# Shaping a nanobody against sarcosine oxidase subunit gamma

The target was the gamma subunit of sarcosine oxidase from Sphingomonadales, or possibly one domain of it.

Target sequence: MPDAPDMPGWCRFDTGLAVAKIHITGGADVPGRLAAALGIDTPAPNRFTGNDDIALAAIAPGEWLLTGSGESVTEAMRRAEGIEDATVLAIDLTHGRTALRLEGPEGRDWLAAFTPLDLRPERLPTGAAVRTRLADIGVFIARTGEAPAFLLIVDQSYASHLRHLLS

The binder was a 119-residue nanobody that began as: QVQLQESGGGLVQAGGSLRLSCAASGYIFGISAMAWYRQAPGKEREFVAAIKRDGSTVYADSVKGRFTISRDNAKNTVYLQMNSLKPEDTAVYYCAALEIDLPPDTAYWGQGTQVTVSS

Computed backbone of the complex, before any changes:
């Protein structure tokens, strides 16, 4: 889908982003083993790590959000499902989610008006990943850059409402 | 909003079988996977089985080979066929619609149905 013509210059929908949720139960050292299977550093709680292809966010105990290109996310899901001595449920959410990227102070200020999250760098540093609210909507928020920059992911059913908040 | 209604629980002797049903209504297009969880008294809720939108299935090791999850898309209903039941399977079984990151929750849950396996 093309971007809306009236979008602010400090934001864009990332229509090429694939999204998956990974649930793992059982097993030992699951965070480290998942990261090793994906070839990335282990994300600490409420952080994300990644490489050129994918990012992995530790959003809750036993739950991770995986993002990247469609091909890379599909391969990463396959690798996660190959972890032994644990039960892995990897769910492709790409067609059920909407991703929005915000750039710079204008994007931060807009975000601050709608979320209770403290966006100061000492409270939400680059690499932070949390689930919180955007107005009445549940949102995944990651701080992706110092400029600042943010990635927001919401359920696709809220895509029109999100677009309205931007106008 | 998704609403889930479980049924089919009851009392059964060890070695017996039960079939649980979970009927889904409401916003069903957003459901990416349907799952069964269970919780025995004094224990944490544990994963049992899931069926994804593409029809692929996942089972906990403790139930693999004994339980089968299936779906009837025409009825928006998911089933859990439980065979070779053991007293350790005694729990309240919960159906879940896994619509991750929906406010305020990451999943929608039914009210649960009791399964009791006597020795």
């Amino acid at each position: 889908m093309p971007d809306a013509p009236d979008m602010p210059g400090w934001c864009r929908f990332d229509t090429g982003l694939a999204v998956a949720k990974i649930h793992i139960t059982g097993g030992a050292d699951v965070p480290g083993r998942l990261a090793a299977a994906l070839g990335i550093d282990t994300p600490a709680p409420n952080r994300f790590t990644g490489n050129d292809d994918i990012a992995l966010a530790a959003i809750a105990p036993g739950e991770w959000l995986l993002t990247g290109s469609g091909e890379s996310v599909t391969e990463a899901m396959r690798r996660a499902e190959g972890i032994e001595d644990a039960t892995v449920l990897a769910i492709d959410l790409t067609h059920g989610r909407t991703a929005l990227r915000l750039e710079g102070p204008e994007g931060r200020d807009w975000l601050a008006a709608f979320t209770p999250l403290d966006l100061r760098p000492e409270r939400l540093p680059t690499g932070a990943a949390v689930r919180t609210r955007l107005a009445d909507i549940g949102v995944f928020i990651a701080r992706t850059g110092e400029a600042p920059a943010f990635l927001l992911i919401v359920d696709q059913s809220y895509a029109s409402h999100l677009r309205h908040l931007l106008s | 909003q998704v609403q889930l209604q479980e049924s089919g629980g009851g009392l059964v002797q060890a070695g017996g079988s039960l079939r649980l049903s979970c009927a889904a209504s409401g916003y069903i297009f957003g459901i990416s996977a349907m799952a069964w969880y269970r919780q025995a008294p004094g224990k944490e809720r544990e994963f049992v089985a899931a069926i994804k939108r593409d029809g692929s299935t996942v089972y906990a090791d403790s139930v693999k080979g004994r339980f089968t999850i299936s779906r009837d898309n025409a009825k928006n209903t998911v089933y859990l066929q439980m065979n070779s039941l053991k007293p350790e399977d005694t729990a309240v079984y919960y159906c879940a619609a896994l619509e991750i990151d929906l406010p305020p929750d990451t999943a929608y849950w039914g009210q649960g149905t009791q399964v009791t396996v006597s020795s």

The site lay mostly on the target's β-strands, where hydrophobic residues such as L89, I91 and I153 mingled with polar K21, H23, R131 and D155. A helix supplied E81. Numbering is sequential along each chain and follows no antibody scheme. Every structure and binding verdict came from computation rather than measurement.

In the starting model, binder K52 in CDR2 formed a salt bridge with target E81, framework F47 rested against target T87, and CDR3 reached target R131. Each variant was made from, and compared with, the best design so far, called the incumbent.

## CDR3 and the target's R131

The first variant combined two CDR3 substitutions, D101N and P104E. D101 had formed a salt bridge with target R131, which P104 only grazed. The predicted interaction benefited, and the variant became the incumbent. The pose shifted, and N101 hydrogen-bonded to target R97 and D155 and, through its backbone, to K21. A neutral amide may have suited the neighborhood of D155, although neither substitution was tested alone.

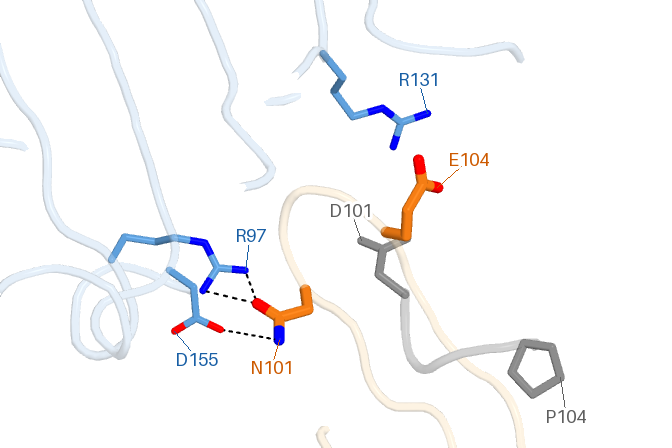
D101N and P104E near target R97, R131 and D155, with the old binder laid onto the new pose (old side chains gray, new ones orange, target residues blue). In every panel, a dashed line is a polar contact in that particular model; some don't hold up in repeat predictions, and the text doesn't count them.

I100S and N101D came next. I100 had lain against target K21, H23 and I91, while N101 made the hydrogen bonds just described. The computed binding outlook was strongly negative, and no reliable pose emerged. Since the starting design had accommodated D101, losing the hydrophobic isoleucine was a plausible contributor.

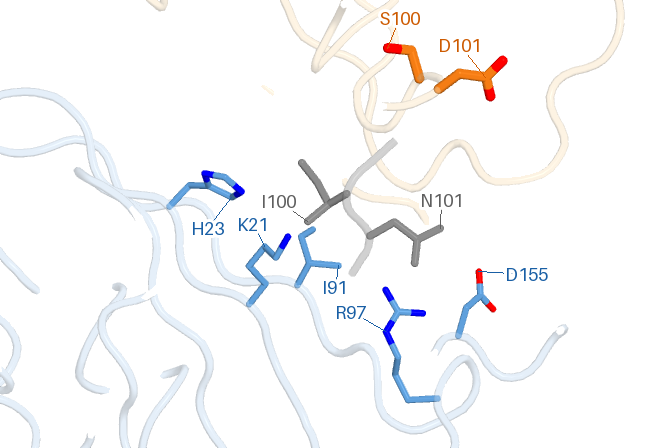
I100S and N101D, laid onto the earlier design's pose, near target K21, H23, I91, R97 and D155.

S32N changed a CDR1 residue touching target I91, and P103F changed a proline that lay against target R131 and G138 and made a backbone hydrogen bond to R131. Predicted binding improved, and both were carried forward. N32 still touched I91, while F103 added target V139. Binder L102 gained backbone hydrogen bonds to target K21 and R131, although N101 lost its bond to D155. The ring may have covered more surface while the loop, relieved of a proline, settled differently.

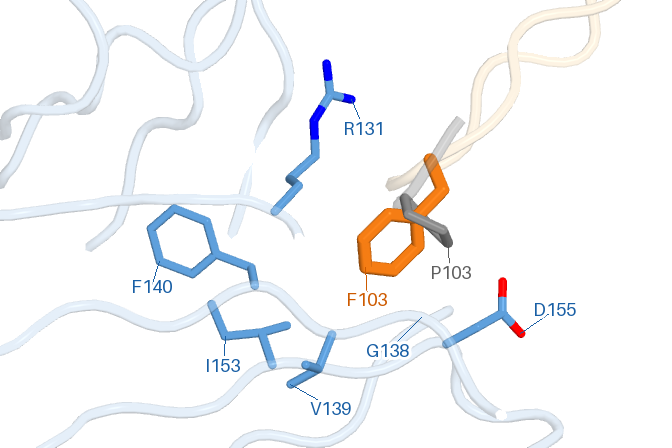
P103F beside target R131, G138, V139 and F140.

## The surface around the target's H23, L89 and I91

N32Q, A50M and L98W enlarged one residue in each CDR. N32 had contacted target I91, whereas A50 and L98 scarcely reached target L89. Modelled affinity was greatly reduced. Q32 kept I91, M50 met L89, and W98 met both L89 and H23. However, binder I100 lost H23, and framework D61 lost its hydrogen bond to target D85. The added bulk may have displaced existing contacts.

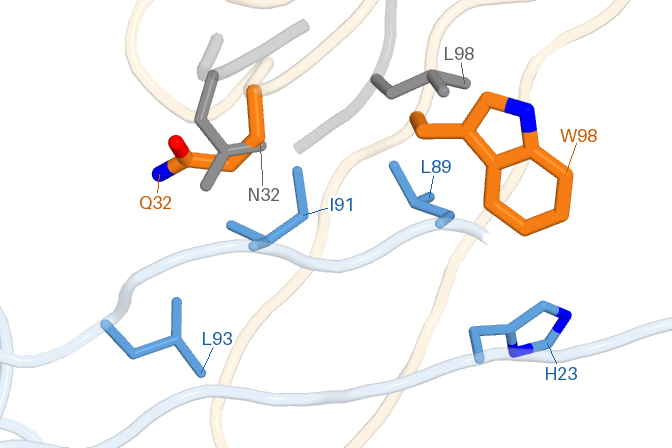
N32Q and L98W near target H23, L89, I91 and L93.

Another variant paired F103Y with D105T. F103 had covered target R131, G138 and V139. D105 had formed a salt bridge with target K21 and a hydrogen bond with H23, close to the like-charged E63. With these substitutions, the nanobody was predicted to bind worse. T105 retained H23 but not the salt bridge, and Y103 gained a backbone bond to R131 as binder L102 lost one. The missing charge pair, or the loss of contact with V139, could have been responsible.

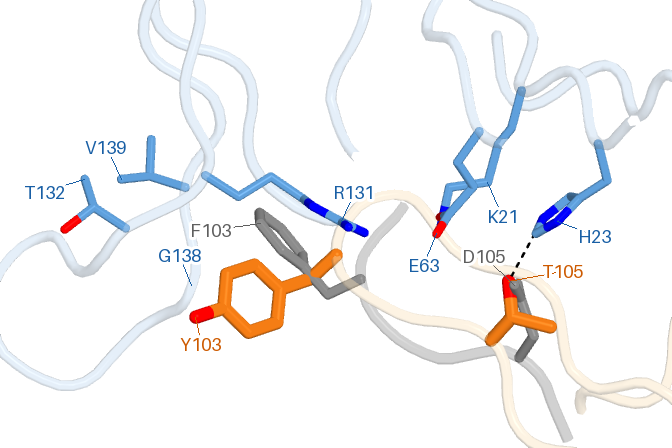
F103Y and D105T with target K21, H23, E63, R131, G138 and V139.

A50M was then combined with D105H, altering the alanine that skimmed target L89 and the aspartate that engaged target K21 and H23. The result was a much weaker predicted binder than the incumbent. M50 reached L89 and H105 leaned on H23, but the aspartate's polar bonds vanished, and binder I100 lost K21 and H23. Larger residues may have crowded this patch while removing a useful charge.

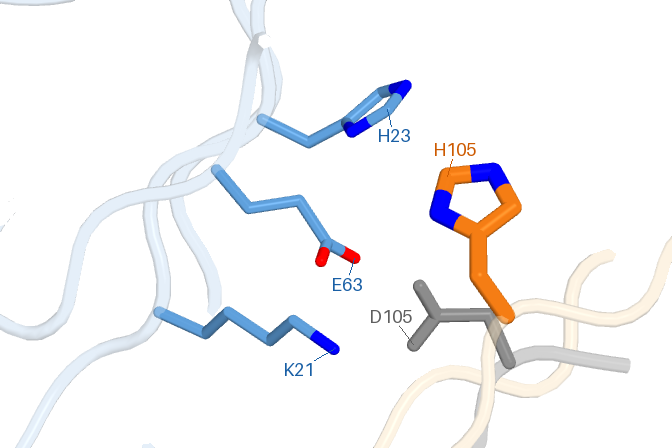
D105H beside target K21, H23 and E63.

I100M and F103H replaced the isoleucine on target K21, H23 and I91 and the phenylalanine on target R131, G138 and V139. The modelled interaction suffered. M100 added target L89, and H103 exchanged packing against R131 for a backbone hydrogen bond, while binder L102 lost its bond to K21. Flexible methionine and polar histidine may have fitted less snugly, but their effects could not be separated.

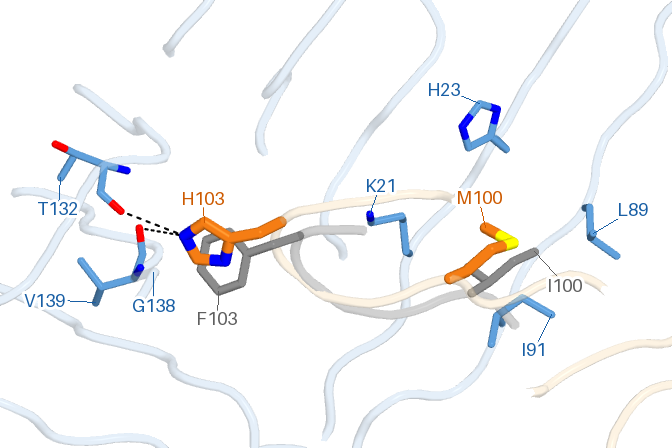
I100M and F103H with target K21, H23, L89, I91, G138 and V139.

N32Y and L98Q altered the asparagine against target I91 and the leucine at the edge of target L89. The predicted outlook for binding was far poorer, and the nanobody could not be placed with confidence. No contacts were therefore available to explain the result.

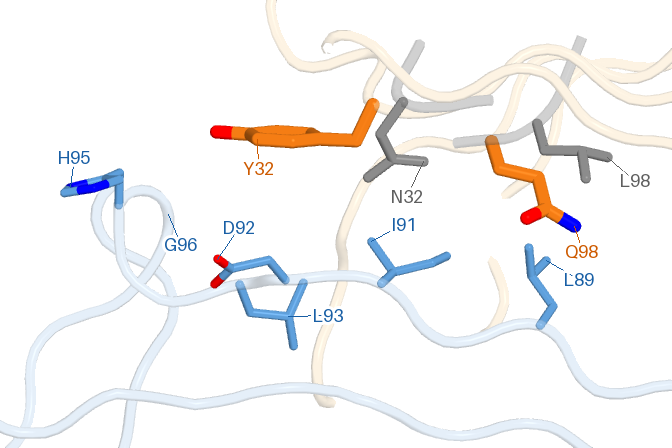
N32Y and L98Q near target L89, I91, D92 and L93.

F29D, F103P and D105S were introduced together. F29 in CDR1 had no consistent partner, F103 lay over target R131, G138 and V139, and D105 held target K21 and H23. Computed binding suffered badly. S105 offered K21 a hydrogen bond in place of a salt bridge, P103 did not reach V139, and binder L102 lost both backbone bonds. CDR3 had probably loosened at several points at once.

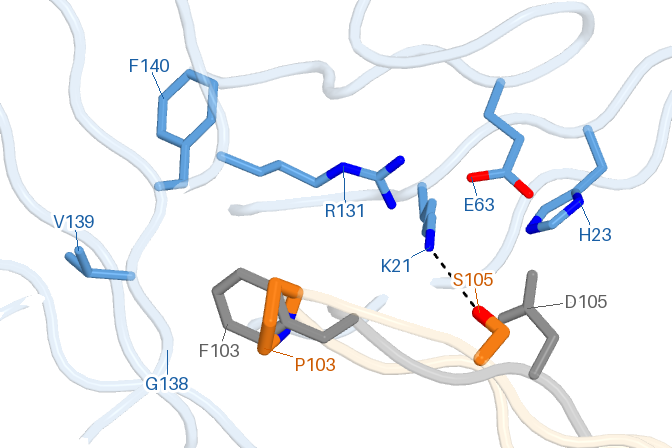
F103P and D105S with target K21, H23, E63, R131, G138 and V139.

A33I and K52R came next. A33 had only brushed target I91, whereas K52 touched I91, paired with target E81 and hydrogen-bonded to the backbone of A90. Expected affinity was reduced. R52 preserved both polar interactions but left I91, and I33 contacted L89 and I91, while binder I100 lost target H23. Keeping the charge was apparently insufficient when the surrounding packing changed.

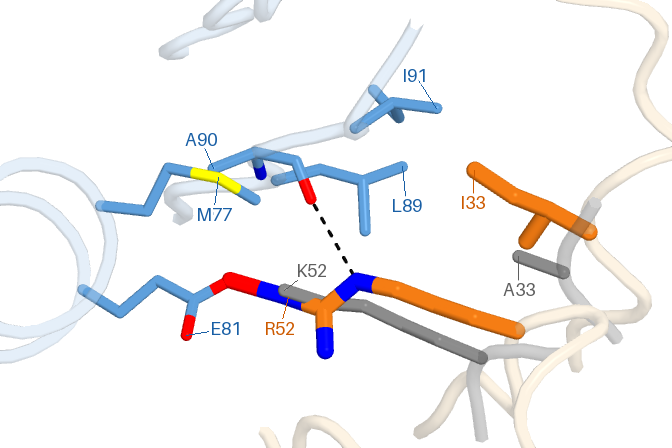
A33I and K52R near target E81, L89, A90 and I91.

## CDR3 beside the target's I153 and D155

N101D and F103P restored two starting residues. N101 had made a backbone hydrogen bond to target K21, and F103 had rested on target R131, G138 and V139. This nanobody was predicted to bind less well. D101 formed a salt bridge with target R97 but sat near the acidic D155. P103 made only a backbone bond to R131, and binder L102 lost its own. Lost ring packing was a likely cause, perhaps compounded by repulsion.

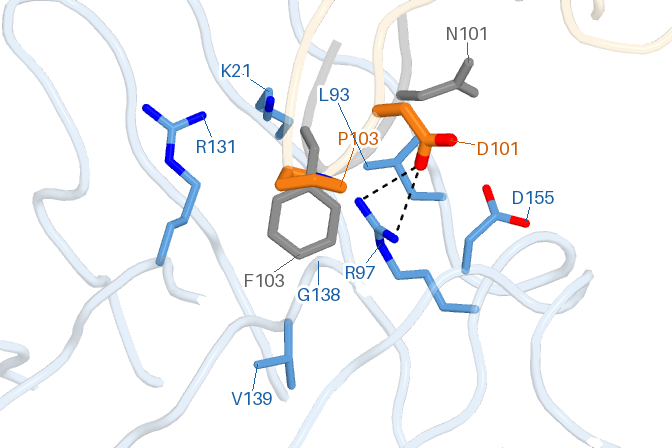
N101D and F103P with target K21, R97, R131, V139 and D155.

F29D was next combined with N101R and L102V. F29 lacked a stable contact, and N101 bonded through its backbone to target K21. L102 made backbone bonds to K21 and R131 and nestled against target L65, I153 and V154. The variant was a stronger predicted binder and became the incumbent with all three substitutions.

R101 kept the K21 bond and lay against target D155. V102 touched I153 and made backbone bonds to K21 and D155, while binder F103 gained one to R131. A smaller residue at 102 may have let the backbone approach D155, with arginine supplying a complementary charge. D29 still had no steady partner, but no substitution was isolated.

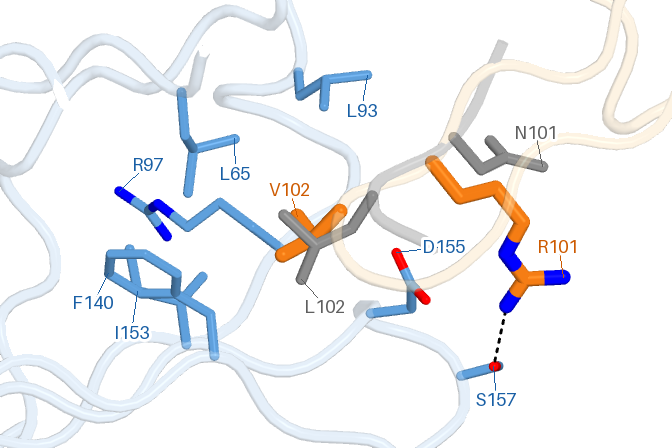
N101R and L102V among target L65, L93, R97, I153 and D155.

## CDR2 and the target's E81

K52Y and R101Q replaced the lysine that engaged target E81, A90 and I91 and the arginine beside target K21 and D155. The computed interaction suffered severely. Y52 kept A90 and I91 but lost the salt bridge, while Q101 retained the arginine's contacts. Binder N32 also lost I91, and I100 lost H23. Exchanging a charge pair for a bulky ring plausibly unsettled this side of the interface.

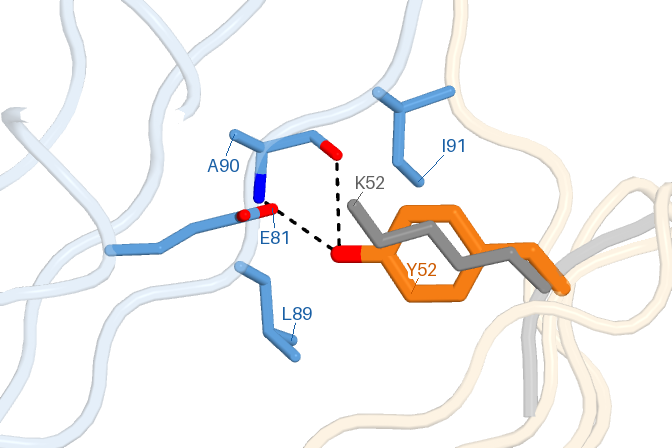
K52Y beside target E81, L89, A90 and I91.

N32I and K52I changed two residues touching target I91, of which K52 also held E81 and A90. The modelled binding outlook was negative. Both isoleucines contacted I91, and I52 added target L89, but the lysine's polar bonds disappeared and binder I100 again lost H23. Extra hydrophobic contact seemed not to repay those losses.

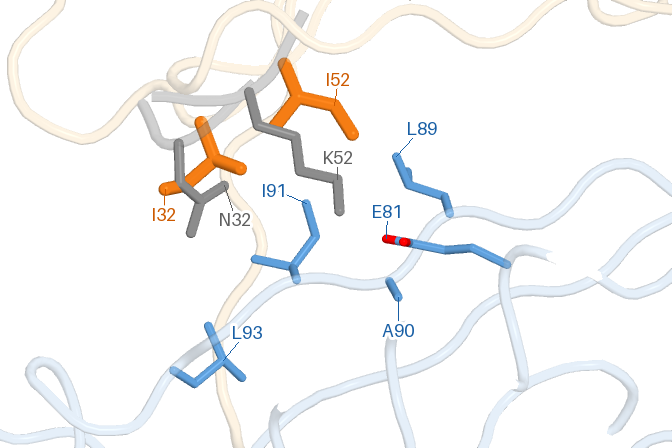
N32I and K52I near target E81, L89, A90 and I91.

## The pocket around the target's L65 and I153

N32I, V58N and V102M spanned all three CDRs. N32 had touched target I91, and V58 had lightly brushed target E81, V88 and L89. V102 had rested on target I153, with backbone bonds to K21 and D155. Predicted binding fell sharply. I32 and N58 kept their predecessors' contacts, while M102 spread across target V19, L65, L93, R97, I153 and D155 but lost the backbone bond to D155. Methionine may have filled the pocket at the expense of backbone alignment.

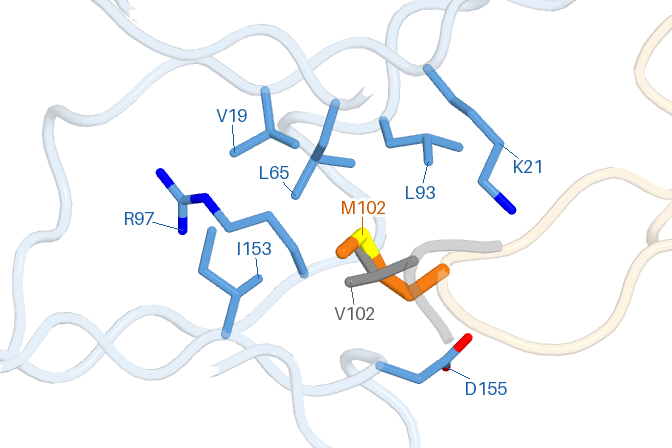
V102M among target V19, K21, L65, L93, R97, I153 and D155.

R101L and V102E replaced the arginine against target D155 and the valine against target I153. Computed affinity was greatly reduced. L101 kept only its backbone bond to target K21. E102 reached target L65 and I153 but lost both backbone bonds and approached D155. Placing a carboxylate among hydrophobic residues, next to another acid, was probably costly.

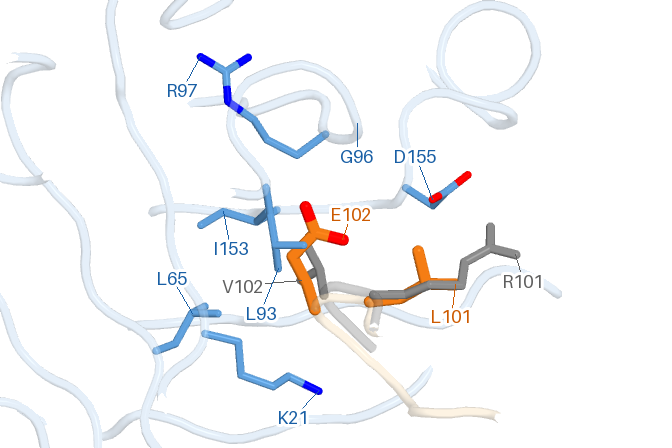
R101L and V102E near target K21, L65, R97, I153 and D155.

R101E and F103V reversed the charge beside target D155 and shortened the residue covering target R131, T132, G138 and V139. The nanobody was predicted to bind about equally well, and the incumbent was retained. E101 kept its K21 bond despite the nearby acid. V103 made backbone bonds to R131 and D155, and binder V102 gained target L65, L93 and R97. These gains may have offset both the repulsion and the loss of the ring.

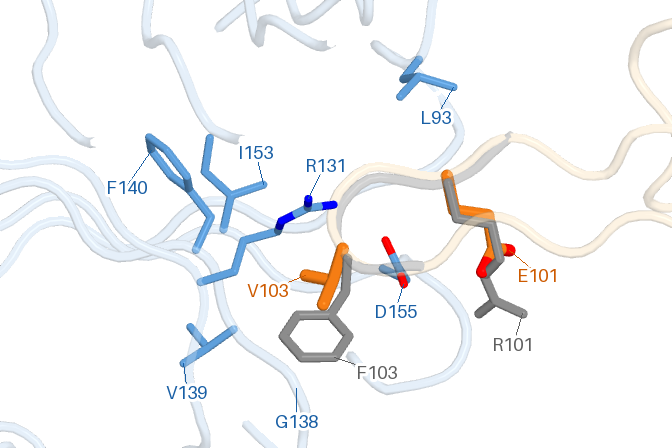
R101E and F103V with target L93, R131, G138, V139 and D155.

K52Y, V102R and D105H altered the binder's partners for target E81, I153 and K21, respectively. The variant was a far weaker predicted binder than the incumbent and had no dependable pose. Removing two salt bridges while directing arginine toward a largely hydrophobic pocket was a plausible explanation, though no contacts could confirm it.

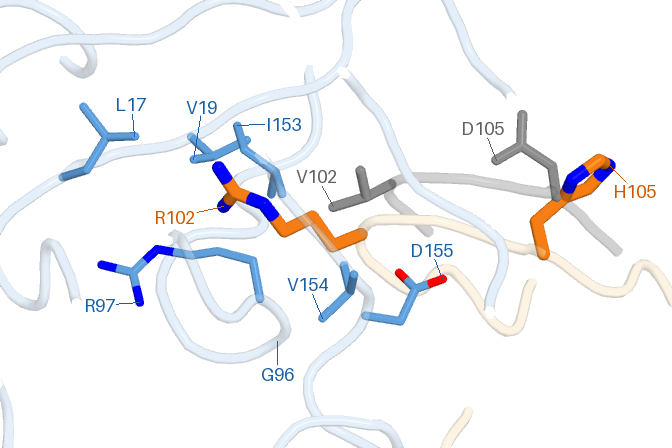
V102R and D105H, laid onto the earlier design's pose, with target V19, R97, I153, V154 and D155.

## The interface as a whole

The best design carried F29D, S32N, D101R, L102V, P103F and P104E relative to the start. It was predicted to bind far better than the starting nanobody, and its interface was modelled with confidence.

Final sequence: QVQLQESGGGLVQAGGSLRLSCAASGYIDGINAMAWYRQAPGKEREFVAAIKRDGSTVYADSVKGRFTISRDNAKNTVYLQMNSLKPEDTAVYYCAALEIRVFEDTAYWGQGTQVTVSS

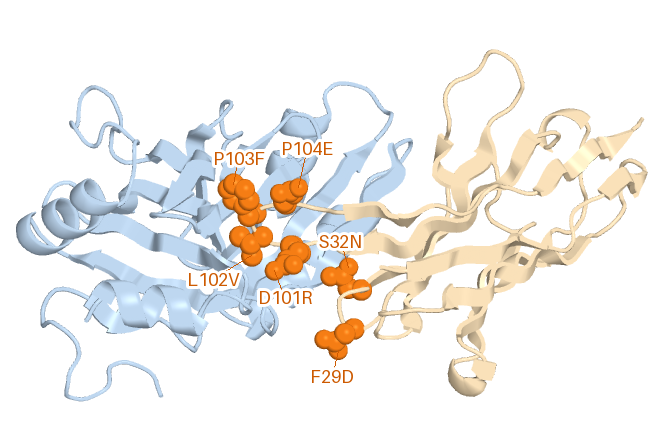
The whole final complex, with the target pale blue, the binder pale orange and side chains that differ from the start as orange spheres.

The predictions favored a CDR3 whose backbone at positions 101 to 103 hydrogen-bonded to target K21, D155 and R131, supported by two salt bridges: binder K52 to target E81, and binder D105 to target K21. Around these they favored isoleucine at 100 against target H23 and I91, compact valine at 102 against I153, and phenylalanine at 103 over G138 and V139. Arginine suited 101, but glutamate there did as well when paired with valine at 103, so neither the positive charge nor the ring appeared essential.

The predictions disfavored replacing K52 or D105, putting methionine or a charged residue at 102, and adding bulk at binder positions 32, 33, 50 and 98, facing target L89 and I91. Because substitutions always came in groups, these preferences remained inferences. Larger side chains often made more contacts in designs that fared worse, which suggested that preserving the loop's fit and its charge pairs mattered more than touching more of the target.